Engineer: The target is an adenine nucleotide alpha hydrolase stress protein from Candidatus Bathyarchaeota, possibly just one domain of it.

Target sequence: MTGGKGDMYKHILVPVDGSETAFKAAREALALAKLFGSKVVALYVVELRRLKEYEEDEREQVKRKLREFGVKTLERVQAEAGKFDVTFESMVKEGAPAEVIVETAREIEAELIVIGTRGLTGLKRMVLGSTAYRVVEWADCHVLVVK

Starting 73-residue minibinder: MKKIEIEPYLLAFPPGSSDEEVKKFAKKLDEKLVKVFVEENGVEKAKFRHIKMFYDKKKKKAFVFMILIFEKK

Structure prediction before any mutation:
């Protein structure tokens, strides 16, 4: 790694799930991207396990609503990105969050993942949530965990 | 009224990162994070206090646990 803009991290992936900790992580990612000259990709994962609580014939409707929530979540991050004057893209994907996050990081050749310590359903504790813990374990790039 | 507050960060490195690479990246990231935090929060003073750099042999990964210390208000 050399000094100067654009040399440290070309692509930063920031998973968001609509929680305040995820939005804080997104703001940190955007601010860092401005200093590094990075492109930020925000990712929302529709968690397919949440569909198991519904009848088979309801699952497509529920999945559509979760996807709509994901789009709105990413629009909020997009608005923040405009304030930082940072190159920004967003993605909605489906699957198990940690797996999708790591796979997406590989696909876009992200050099940094910025992730919050808890999701929407996380406990208020000092430890990593399950998604962040797995991303830290499995990622092949740098991972910055933000509280 | 001013308070001493902390913001923790954990930086995880991929397998195969050398100690020198870890120290270099952590230091450079520290400088950027302090700048980001000061600018976004309007604090007067902030600095990192590096708590621990450790290696997980099972995962073959290095970690740096960092604490940003600052005064708010």
């Amino acid at each position: 790694m050399t000094g100067g803009k654009g040399d440290m991290y070309k692509h930063i992936l920031v998973p968001v799930d609509g929680s305040e900790t995820a939005f804080k992580a997104a703001r940190e990612a955007l601010a860092l991207a401005k200093l590094f000259g990075s492109k930020v990709v925000a990712l929302y994962v529709v968690e397919l396990r949440r569909l198991k609580e519904y009848e088979e014939d309801e699952r497509e409707q529920v999945k559509r609503k979760l996807r709509e929530f994901g789009v709105k979540t990413l629009e909020r991050v997009q608005a923040e990105a405009g304030k930082f004057d940072v190159t920004f893209e967003s993605m909605v994907k489906e699957g198990a969050p940690a797996e999708v996050i790591v796979e997406t990081a590989r696909e876009i050749e992200a050099e940094l993942i910025v992730i919050g310590t808890r999701g929407l359903t996380g406990l208020k504790r000092m430890v990593l949530g399950s998604t962040a813990y797995r991303v830290v374990e499995w990622a092949d790039c740098h991972v910055l965990v933000v509280k | 009224m001013k308070k001493i507050e902390i913001e923790p960060y954990l930086l995880a490195f991929p397998p195969g990162s050398s100690d020198e690479e870890v120290k270099k990246f952590a230091k450079k990231l520290d400088e950027k994070l302090v700048k980001v935090f000061v600018e976004e929060n309007g604090v007067e003073k902030a600095k990192f206090r590096h708590i621990k750099m450790f290696y997980d042999k099972k995962k073959k990964k290095a970690f740096v646990f960092m604490i940003l210390i600052f005064e708010k208000k």

Where is the site?

Analyst: The binder's first strand pairs with the target's last, around Val143 and Val145, while its helix covers the target's Ala31, Leu32, Leu35 and Phe36. All structures and binding changes here are computed, not measured.

Engineer: Taking the start as our reference, would P14G+L29K+L33R improve on it?

Analyst: No, a large predicted setback. Binder Pro14 originally rests against target Asp140, Cys141 and His142, and both leucines touch target Leu32. The mutant has no reliable pose. Charges on a hydrophobic surface are a plausible cause, though the mutations cannot be separated.

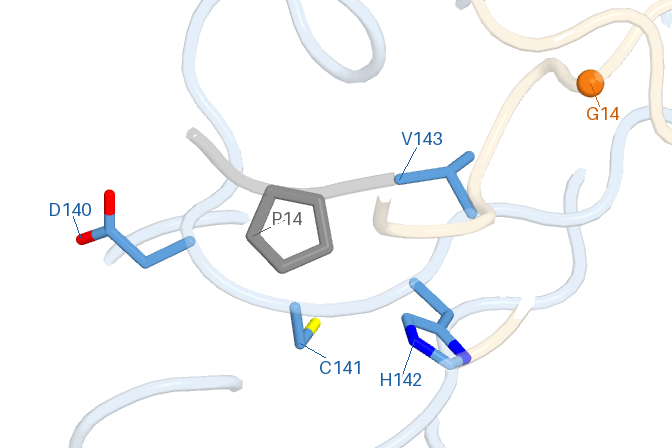
P14G near target Asp140 to Val143, with the mutant laid onto the earlier pose, the old side chain gray, the new orange and target residues blue. These views use one predicted model apiece and draw its polar contacts as dashes; the text goes by what most predictions agree on, which may be fewer bonds.

Engineer: Does K32A retain, exceed or fall short of the reference's binding?

Analyst: It far exceeds it in the prediction and becomes the reference. The binder's helical Lys32 lies against target Leu35 and Phe36; alanine touches only Phe36. Removing a charge from this greasy patch probably helps, and alanine suits a helix.

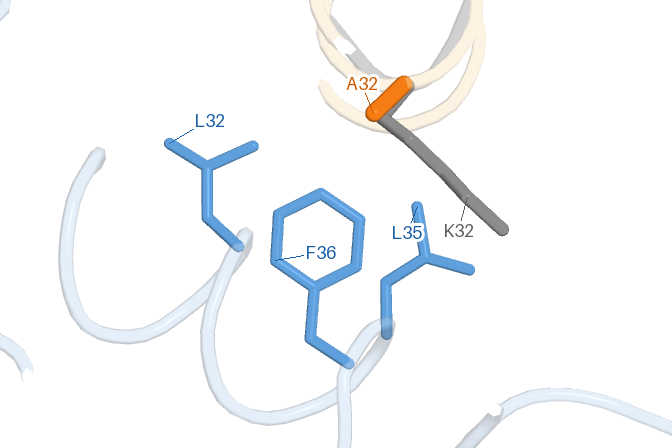
K32A beside target Leu32, Leu35 and Phe36.

Engineer: Can I order V36A+K61E+F65W without worrying about losing binding?

Analyst: No, predicted binding drops sharply. Binder Ala36 keeps target Ala31 but loses Leu32. On the binder's third strand, Lys61 hydrogen-bonds to target Val136's backbone and touches Glu137; glutamate gives up both and may be repelled. Neither residue at binder position 65 makes steady contact.

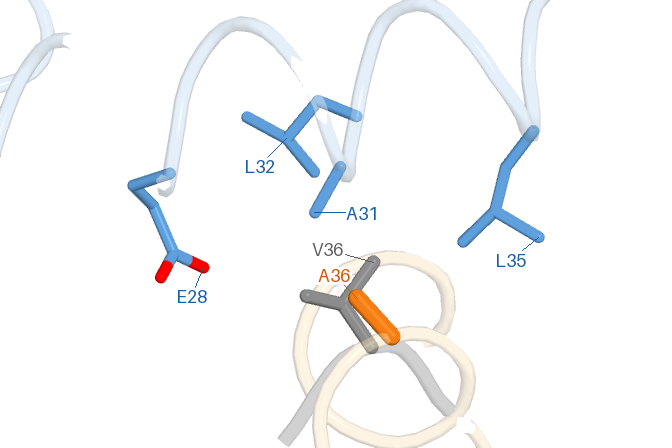
V36A with target Glu28, Ala31, Leu32 and Leu35.

Engineer: If L29Y were made, would binding suffer?

Analyst: Yes, it is predicted to suffer. Binder Leu29 nestles among target Leu32, Phe36 and Leu144. Tyrosine instead meets target Leu112 and hydrogen-bonds to target Tyr9, which apparently fails to repay the lost packing.

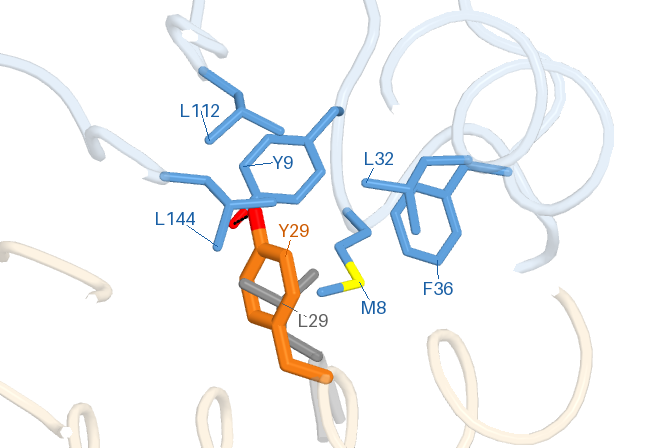
L29Y among target Met8, Tyr9, Leu32, Phe36, Leu112 and Leu144.

Engineer: Would V36I+E40K lose grip on the target?

Analyst: No, its modelled grip tightens, making it the reference. Binder Ile36 adds target Leu35 to valine's contacts with Ala31 and Leu32. Further along the helix, Lys40 drops glutamate's contact with target Phe84. Fuller hydrophobic packing may explain the gain, but either mutation could contribute.

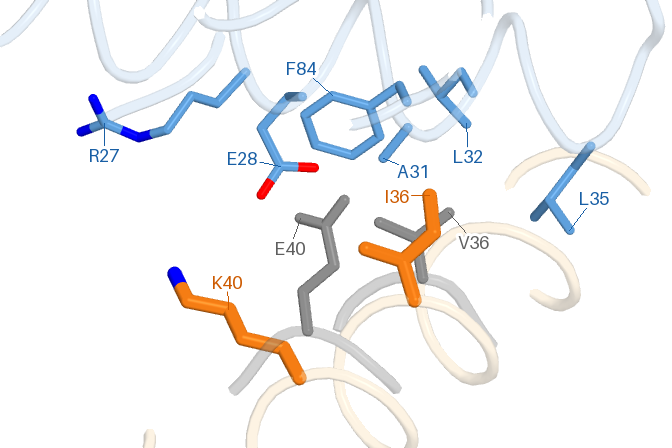
V36I+E40K with target Arg27, Glu28, Ala31, Leu32, Leu35 and Phe84.

Engineer: Will the target be bound less tightly after K28E?

Analyst: Yes, less tightly, by prediction. Both side chains reach from the binder's helix to target Met8, but glutamate puts a negative charge near target Asp7, suggesting repulsion.

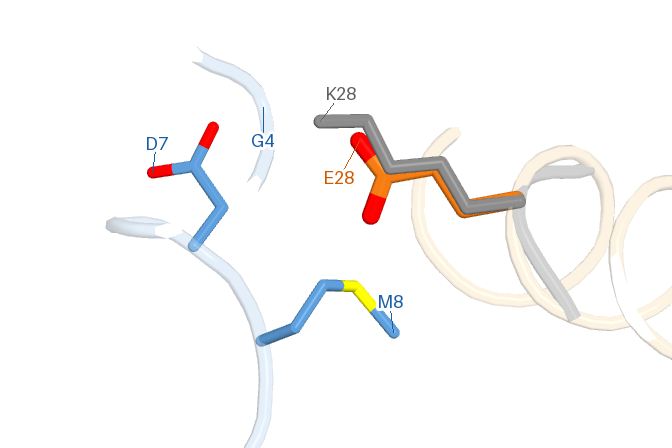
K28E near target Gly4, Asp7 and Met8.

Engineer: Would swapping in L10G improve the design?

Analyst: No, it is a predicted setback. Glycine keeps the backbone hydrogen bond to target Val145 but loses leucine's packing against it. Its flexibility may also weaken the binder's strand.

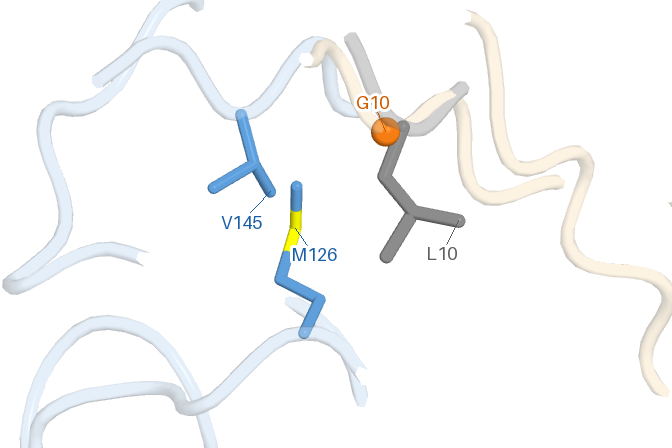
L10G beside target Met126 and Val145.

Engineer: How does P14V+F25Y compare with the reference?

Analyst: Its computed binding falls short. In the binder's loop, Val14 keeps target Asp140 and Cys141 but loses His142. Binder Tyr25 touches target Met8, Tyr9 and His142, just as phenylalanine does. Losing proline's fit is a possible cause, though the added hydroxyl may also matter.

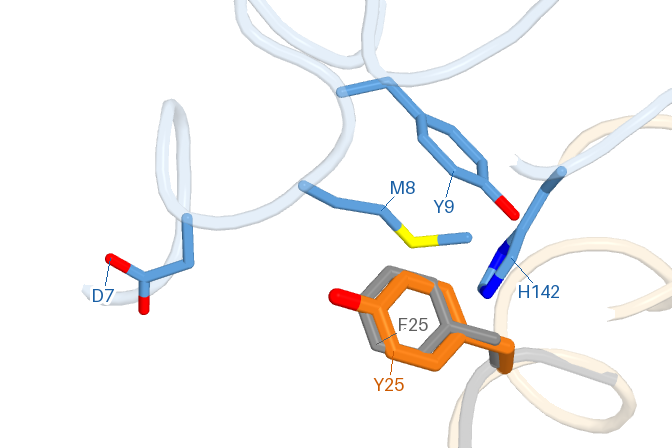
F25Y with target Asp7, Met8, Tyr9 and His142.

Engineer: Is F13W+E21T safe to order?

Analyst: No, binding is expected to fall steeply. In the reference, binder Phe13 lies against target His142 and binder Glu21 hydrogen-bonds to it. The mutant has no dependable pose, so extra bulk and a lost bond are only candidate explanations.

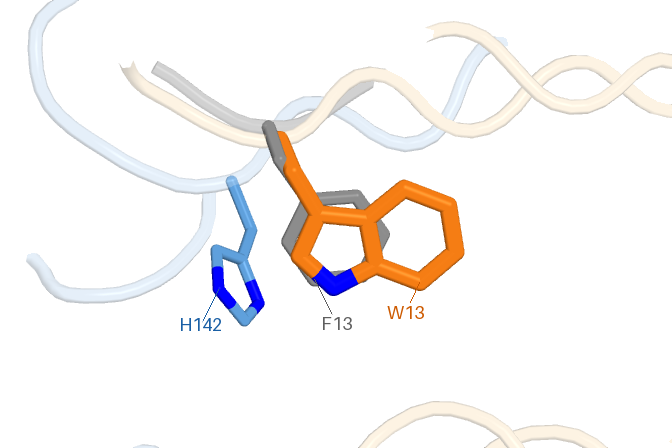
F13W beside target His142.

Engineer: Would binding suffer with P14F+L33Y?

Analyst: Yes, heavily, in the model. Binder Phe14 keeps only His142 of proline's target contacts. Binder Tyr33 retains target Leu32, adds Leu144 and hydrogen-bonds to Glu28. However, binder Glu7 loses its salt bridge to target Lys24, and binder Tyr9 leaves target Leu144 and Val146, suggesting the larger rings displace the strand.

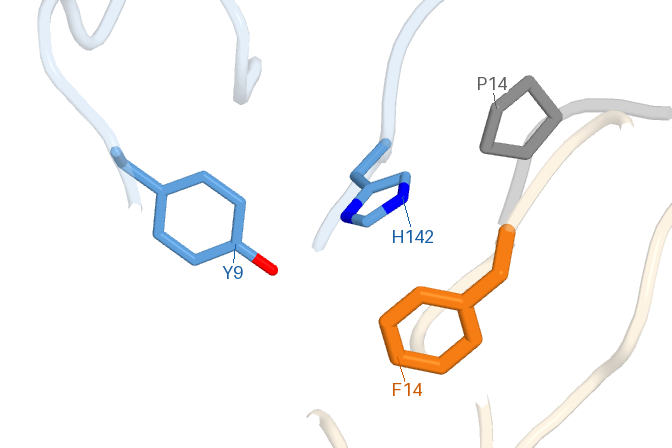
P14F near target Tyr9 and His142, with the old binder laid onto the new pose.

Engineer: Would L11F+A12G+K61I loosen the grip?

Analyst: Yes, the predicted grip is far looser. In the reference, binder Leu11 touches target Leu144, while binder Ala12 and Lys61 hydrogen-bond to the backbones of target Val143 and Val136, respectively. No trustworthy pose emerges for the mutant; disturbed strand pairing is one possibility.

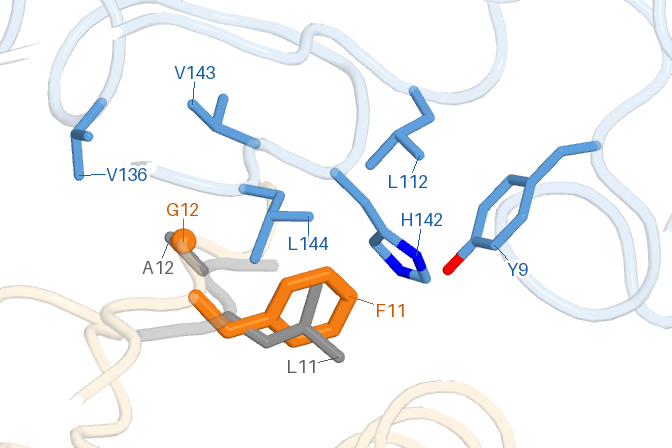
L11F+A12G with target Tyr9, Leu112, Val136, His142, Val143 and Leu144.

Engineer: Is the target held less tightly after L29F+I36R?

Analyst: Yes, much less tightly, as modelled. Binder Phe29 trades target Leu32 for Met8, Tyr9 and Leu112. Binder Arg36 forms a salt bridge with target Glu28 but abandons Leu32 and Leu35. The new contacts seem a poor exchange for those leucines.

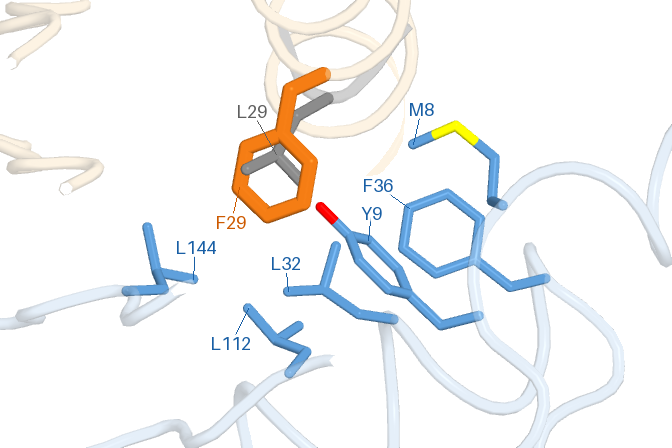
L29F among target Met8, Tyr9, Leu32, Phe36, Leu112 and Leu144.

Engineer: Would Y9F be an improvement?

Analyst: No, it is predicted to be a lateral change. Either ring on the binder's strand lies against target Leu144 and Val146, so the hydroxyl looks dispensable. The reference stays.

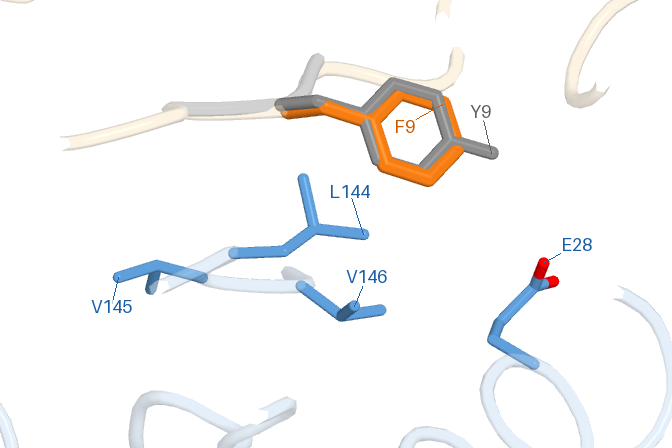
Y9F with target Glu28, Leu144, Val145 and Val146.

Engineer: Does L29M+F65T match, beat or trail the reference?

Analyst: It roughly matches it in predicted binding and is not kept. Binder Met29 holds target Leu32 and Leu144, exchanging Phe36 for Tyr9; a flexible hydrophobic chain seems acceptable here. Binder Phe65 only grazes target Met126, so threonine has little contact to lose.

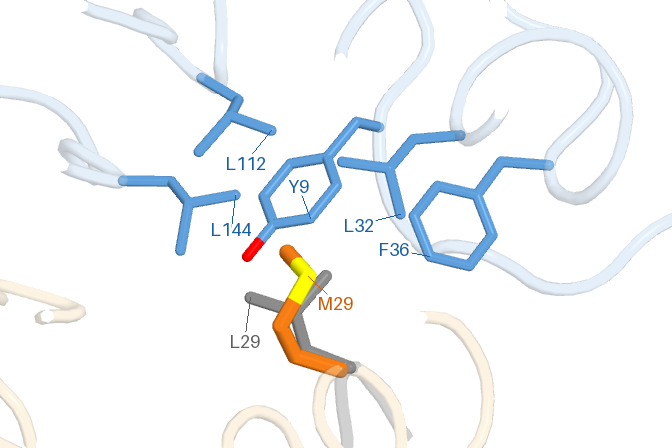
L29M among target Tyr9, Leu32, Phe36, Leu112 and Leu144.

Engineer: Can I order L10I+L33Y+K59V without risking binding?

Analyst: No, binding likely drops, by prediction. Binder Ile10 keeps the backbone bond to target Val145 but moves its packing to Met126. Binder Tyr33 again bonds to target Glu28. In a binder loop, Val59 still touches target Glu137 but lacks lysine's salt bridge. Any of these could be responsible.

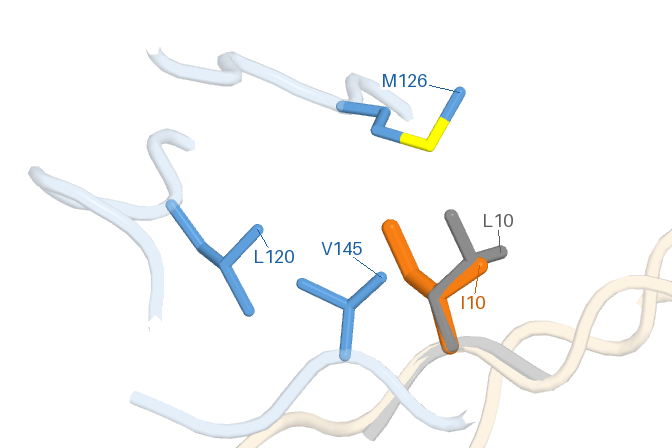
L10I with target Leu120, Met126 and Val145.

Engineer: Would F25A+I36V hurt binding?

Analyst: No, it is expected to hold steady, and the reference is unchanged. Binder Ala25 loses target Met8 and only brushes Tyr9 and His142, while binder Val36 loses target Leu32 and Leu35. The contacts do not explain why this costs so little.

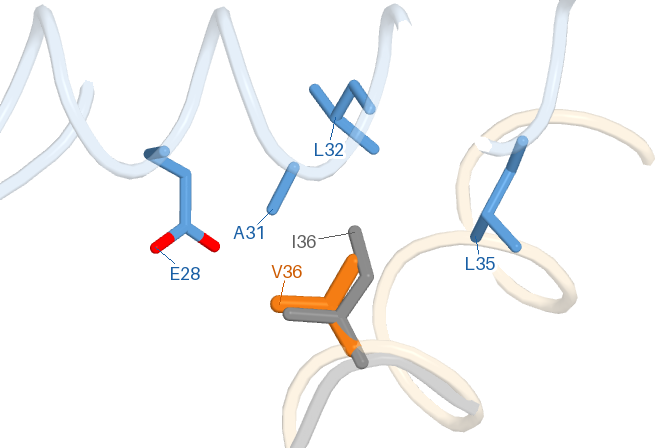
I36V beside target Glu28, Ala31, Leu32 and Leu35.

Engineer: Would P8Q+Y9F+L10M lose its hold?

Analyst: No, its computed hold tightens, and it becomes the reference. Binder Gln8 still touches target Lys147 and adds a backbone hydrogen bond, plausibly extending the strand pairing. Binder Phe9 keeps tyrosine's packing. Binder Met10 retains its bond and packing with target Val145 while also reaching Met126 and Val136. Y9F alone is neutral, so the gain probably involves one or both of the others.

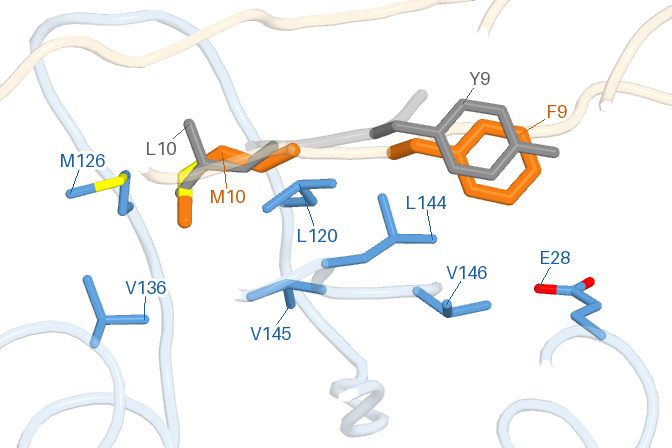
L10M+Y9F with target Glu28, Leu120, Met126, Val136, Leu144, Val145 and Val146.

Engineer: Which design is best overall?

Analyst: That one, combining P8Q+Y9F+L10M+K32A+V36I+E40K. It has a confidently modelled interface and far better predicted binding than the start.

Final sequence: MKKIEIEQFMLAFPPGSSDEEVKKFAKKLDEALVKIFVEKNGVEKAKFRHIKMFYDKKKKKAFVFMILIFEKK

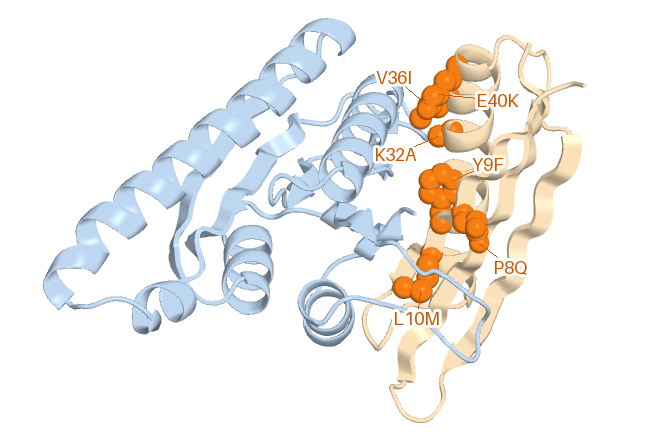
The final complex, with the target pale blue, the binder pale orange and side chains that differ from the start as orange spheres.

Engineer: So what does this target want from a binder?

Analyst: The predictions favor a strand whose positions 8, 10 and 12 pair with the backbones of target Lys147, Val145 and Val143. That strand does well with either tyrosine or phenylalanine at 9 and a long hydrophobic side chain at 10. On the binder's helix, they favor leucine or methionine at 29, leucine at 33, small alanine at 32, and isoleucine or valine at 36, covering the patch around target Leu32.

At the edges, they favor lysine over glutamate at binder position 28, near target Asp7. Less certainly, since these change only in combinations, they support keeping binder Phe13, Pro14 and Glu21 around target His142, and binder Lys59 and Lys61 beside target Glu137. They argue against glycine in the pairing strand, aromatic rings at binder positions 29 and 33, and charges on the hydrophobic patch, even when a new polar bond comes in return.